Researcher: The target is a MIP18 family-like domain-containing protein.

Target sequence: MKFTDDQIADIGEEIINVLKTVYDPEIPVDIYELGLVYDVQISDDADVKIIMTLTTPNCPVAETLPQEVKDKVAEVENVKSVDLELTFEPSWNKDMMSEEAKFELGML

Starting nanobody, numbered sequentially along its chain: QLQLVESGGGLVQAGGSMRLSCAASRNVEEAEVGWHRQAPGKQRELVAKITGRIIVYADSVKGRFTISRDNTKNTVYLQMNSLKVEDTAVYYCAARFIGLPEEYWGQGTQVTVSS

Modeller: All structures and binding effects here are computed rather than measured, and may be mistaken.

Researcher: Binder I54, in CDR2, touches the target's helical G12 and I16. Assuming I to V at position 54 were built, would it bind better than the start?

Modeller: Most likely, yes, so it becomes the baseline. V54 keeps only I16, while binder R53 adds a hydrogen bond to target Y32 and contact with Y38. The benefit may come through that neighbour.

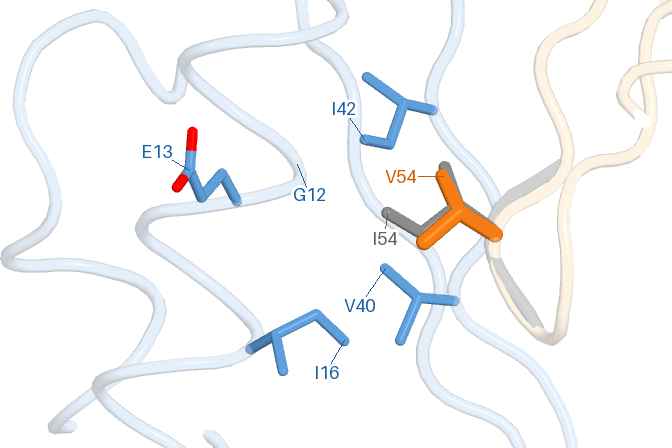
I to V at position 54, old side chain gray and new orange, with target G12 and I16 in blue. These views use one predicted model apiece and draw its polar contacts as dashes; the description keeps to bonds found in a majority of the models.

Researcher: Binder R53 hydrogen-bonds to target Y32, V37 and V40 and touches Y38. Determine whether binding rises after R to K at position 53.

Modeller: No, predicted binding falls sharply. The binder shifts, K53 meets target S98, and binder Y57 loses its backbone bonds. Lysine probably cannot reproduce arginine's hydrogen-bond network.

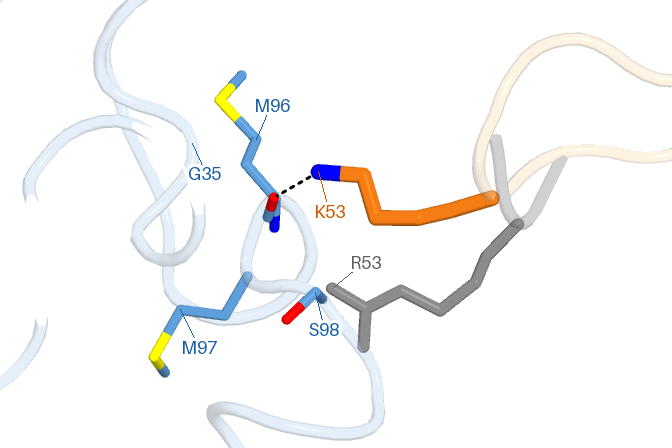
R to K at position 53 near target S98, old binder overlaid on the new pose.

Researcher: Binder R53 holds that network, and A58 grazes target D44. Could R to I at position 53 with A to R at position 58 give a tighter hold?

Modeller: Yes, a tighter predicted hold, and both mutations join the baseline. I53 keeps the V40 backbone bond and nestles among target I16, Y32, V37, Y38 and V40. R58 rests against D44, while binder D59 gains a salt bridge to target K2 and a hydrogen bond to D44's backbone. Hydrophobic packing plausibly helps, though neither mutation is isolated.

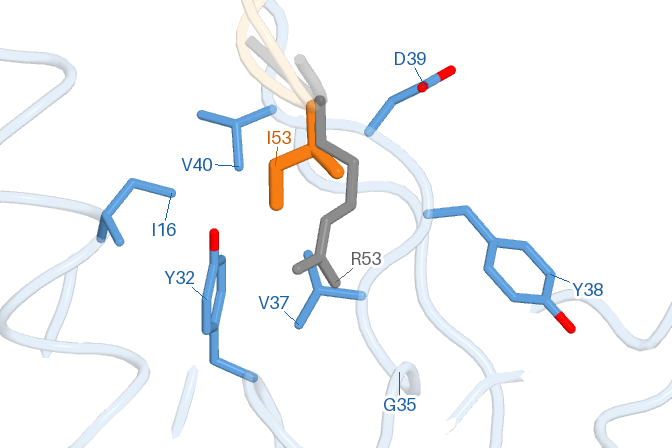
R to I at position 53, with target I16, Y32, V37, Y38 and V40.

Researcher: Binder I55 touches target strand residues D39 and Q41, and R58 touches D44. Tell me what I to V at position 55 with R to F at position 58 does to affinity.

Modeller: It lowers predicted affinity. F58 still meets D44, but V55 loses D39 and binder D59 loses its D44 bond. Either mutation could be responsible.

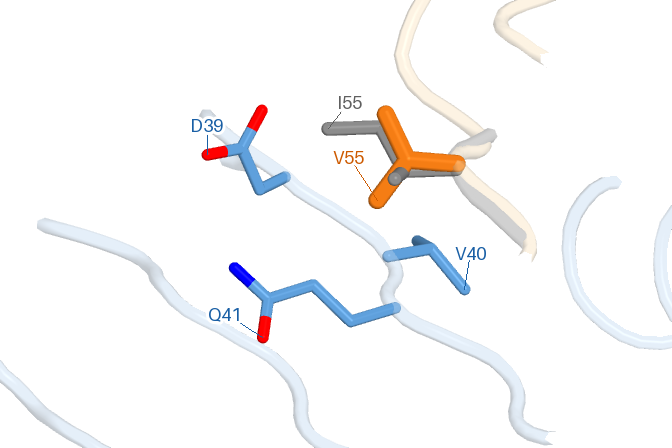
I to V at position 55, with target D39 and Q41.

Researcher: Binder I53 fills the target patch around Y32 and V40. If built, would I to L at position 53 beat the baseline?

Modeller: Probably not; it would fall short. L53 keeps the backbone bond but packs against only target Y32 and V37, suggesting that branching matters as well as hydrophobicity.

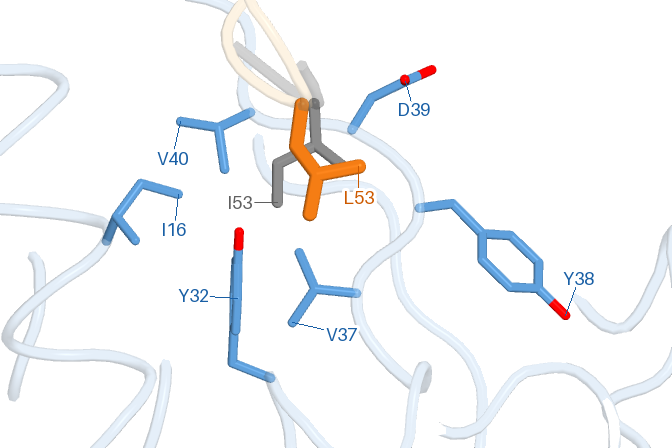
I to L at position 53, with target Y32, V37 and V40.

Researcher: Binder I53 and Y57 form backbone bonds with target V40 and I42, respectively. Does binding rise after I to V at position 53 with Y to R at position 57?

Modeller: No, computed binding drops steeply. No reliable pose emerges, so contacts cannot explain why.

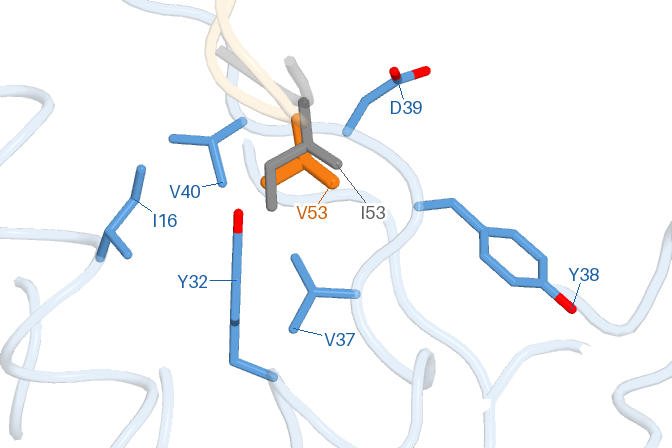
I to V at position 53, with target Y32, Y38 and V40.

Researcher: Binder I53 and I55 together cover target V37 through Q41. Could I to L at position 53 with I to V at position 55 tighten the hold?

Modeller: No, a much looser hold is expected. The binder's placement is uncertain, though packing losses at both positions may add up.

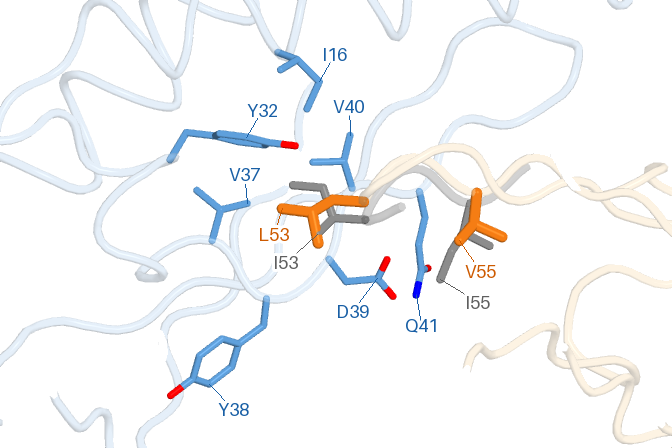
I to L at position 53 and I to V at position 55, with target V37 through Q41.

Researcher: Binder V56 leans on the target's helical I8. What does V to I at position 56 do to affinity?

Modeller: It leaves predicted affinity about unchanged, so V56 stays. Isoleucine still touches only I8, apparently adding little.

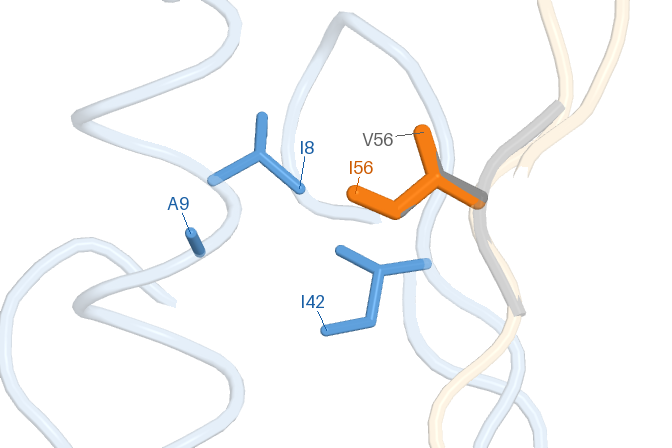
V to I at position 56, with target I8.

Researcher: Binder I55 lies against target D39 and Q41. Would a design with only I to V at position 55 beat the baseline?

Modeller: Probably not; it would fall far short. V55 retains backbone bonds to target V40 and I42 but loses D39, and binder D59 loses its D44 bond. Isoleucine's extra carbon may help seat the strand.

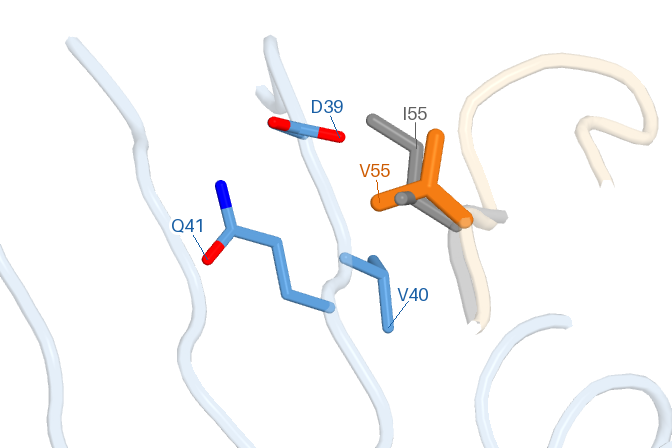
I to V at position 55, with target D39, V40 and Q41.

Researcher: Binder I53 occupies the target's Y32 patch, and V56 touches target I8. Determine whether binding rises after I to K at position 53 with V to W at position 56.

Modeller: No, modelled binding falls heavily, with no dependable pose. A buried charge or excess bulk could be responsible.

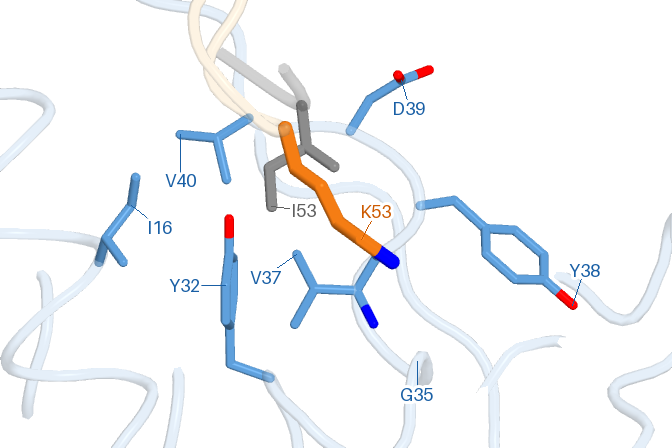
I to K at position 53, with target Y32, V37 and V40.

Researcher: Binder I53 sits in that patch, with R58 against target D44. Could I to F at position 53 with R to K at position 58 strengthen the hold?

Modeller: No, the predicted hold is far looser. In a different pose, F53 meets target Y32, E33, M97 and S98, while K58 has no consistent partner. The ring may fit the original patch poorly.

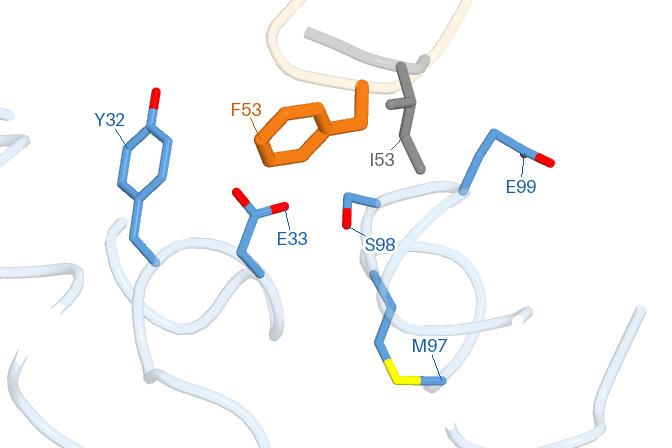
I to F at position 53 near target Y32 and M97, old binder overlaid on the new pose.

Researcher: Binder I53 reaches target I16, Y32, V37, Y38 and V40. Tell me what I to V at position 53 alone does to affinity.

Modeller: It greatly lowers computed affinity. V53 keeps the backbone bond but packs against only Y38, so it is probably too short.

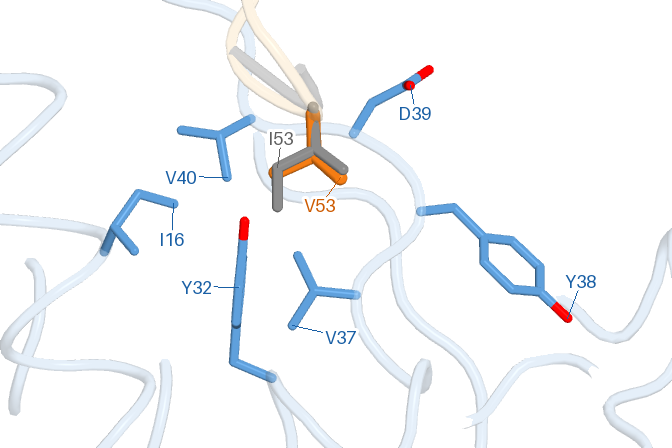
I to V at position 53, with target I16, Y38 and V40.

Researcher: Binder I53 spans that largely hydrophobic patch. Assuming I to H at position 53 were built, would it beat the baseline?

Modeller: Probably not; it would fall short. The binder docks differently, with H53 bonding to target Y32's backbone and touching E33 and S98. A polar ring may suit the original patch less well.

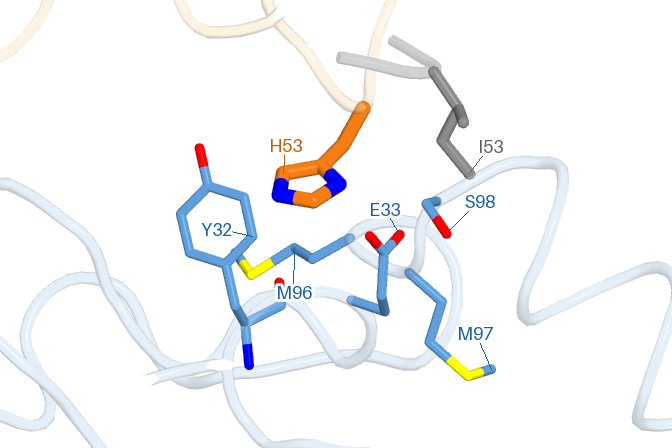
I to H at position 53 near target Y32 and S98, old binder overlaid on the new pose.

Researcher: Binder I53 and Y57 pair with target V40 and I42. Does binding rise after I to M at position 53 with Y to S at position 57?

Modeller: No, it is predicted to fall sharply. Without a trustworthy pose, the cause stays unclear.

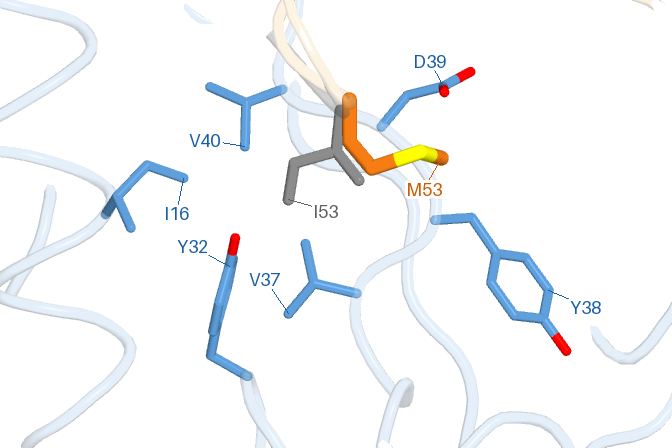
I to M at position 53 near target Y32 and V40, variant overlaid on the earlier pose.

Researcher: Binder V54 touches target I16, and V56 touches I8. Could V to I at position 54 with V to F at position 56 give a tighter hold?

Modeller: Yes, a much tighter modelled hold, making this the baseline. I54 contacts target G12, I16 and V40, and F56 reaches I8, S43 and D44, although binder I53 loses I16. Broader packing probably helps. Valine was preferred at 54 earlier, so the gain may come from F56 or from the combination.

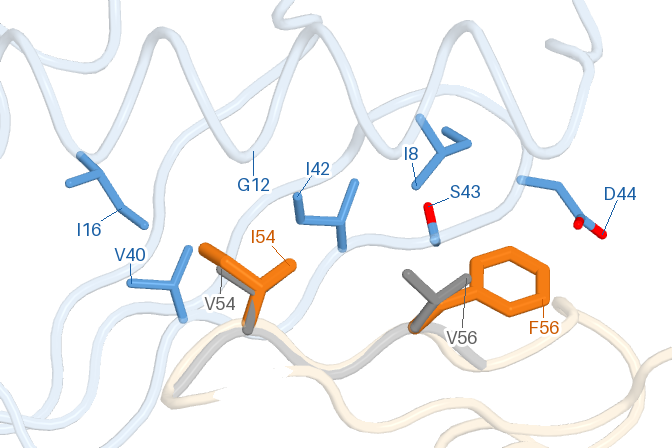
V to I at position 54 and V to F at position 56, with target I8, I16 and D44.

Researcher: Binder I55 touches target D39 and Q41, and Y57 also touches Q41. What does I to V at position 55 with Y to F at position 57 do to affinity?

Modeller: It lowers expected affinity. The backbone bonds persist, but V55 loses D39 and F57 loses Q41, suggesting that side-chain coverage of the strand matters too.

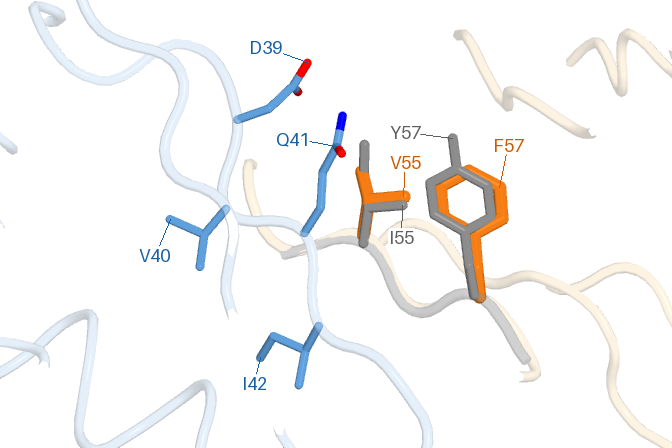
I to V at position 55 and Y to F at position 57, with target D39 through I42.

Researcher: Binder I53 covers target Y32, V37, Y38 and V40, while Y57 meets Q41 and I42. Would I to E at position 53 with Y to T at position 57 beat the baseline?

Modeller: Probably not; it would fall far short. The pose changes, leaving E53 against target E99 and T57 without stable contact. The hydrophobic patch plausibly disfavors a carboxylate, though both mutations may contribute.

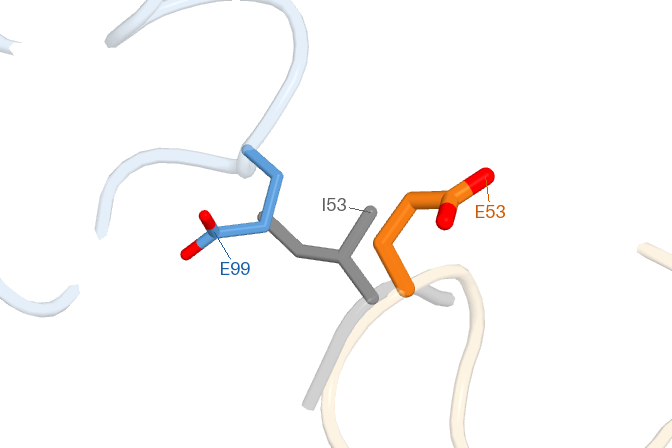
I to E at position 53 near target E99, old binder overlaid on the new pose.

Researcher: Which design is best overall?

Modeller: The one carrying I53, F56 and R58, with I54 restored, which is predicted to bind far better than the start: QLQLVESGGGLVQAGGSMRLSCAASRNVEEAEVGWHRQAPGKQRELVAKITGIIIFYRDSVKGRFTISRDNTKNTVYLQMNSLKVEDTAVYYCAARFIGLPEEYWGQGTQVTVSS

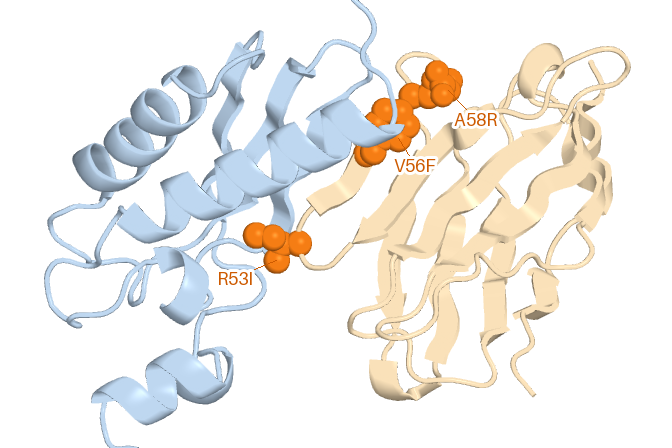
The final complex, target pale blue and binder pale orange, with side chains that differ from the start as orange spheres.

Researcher: What does this target want from a binder?

Modeller: The predictions favor a CDR2 whose backbone at 53, 55 and 57 pairs with target V40 and I42. They prefer isoleucine at 53 for the hydrophobic patch, isoleucine at 55 across the strand, and I54 together with aromatic F56 against the helical surface. Binder Y57 covers target Q41, while binder R58, D59 and K62 form salt bridges with target D44, K2 and D47, respectively, though their separate contributions are untested. The predictions argue against shortening 53 or 55 to valine, or putting leucine, lysine or histidine at 53.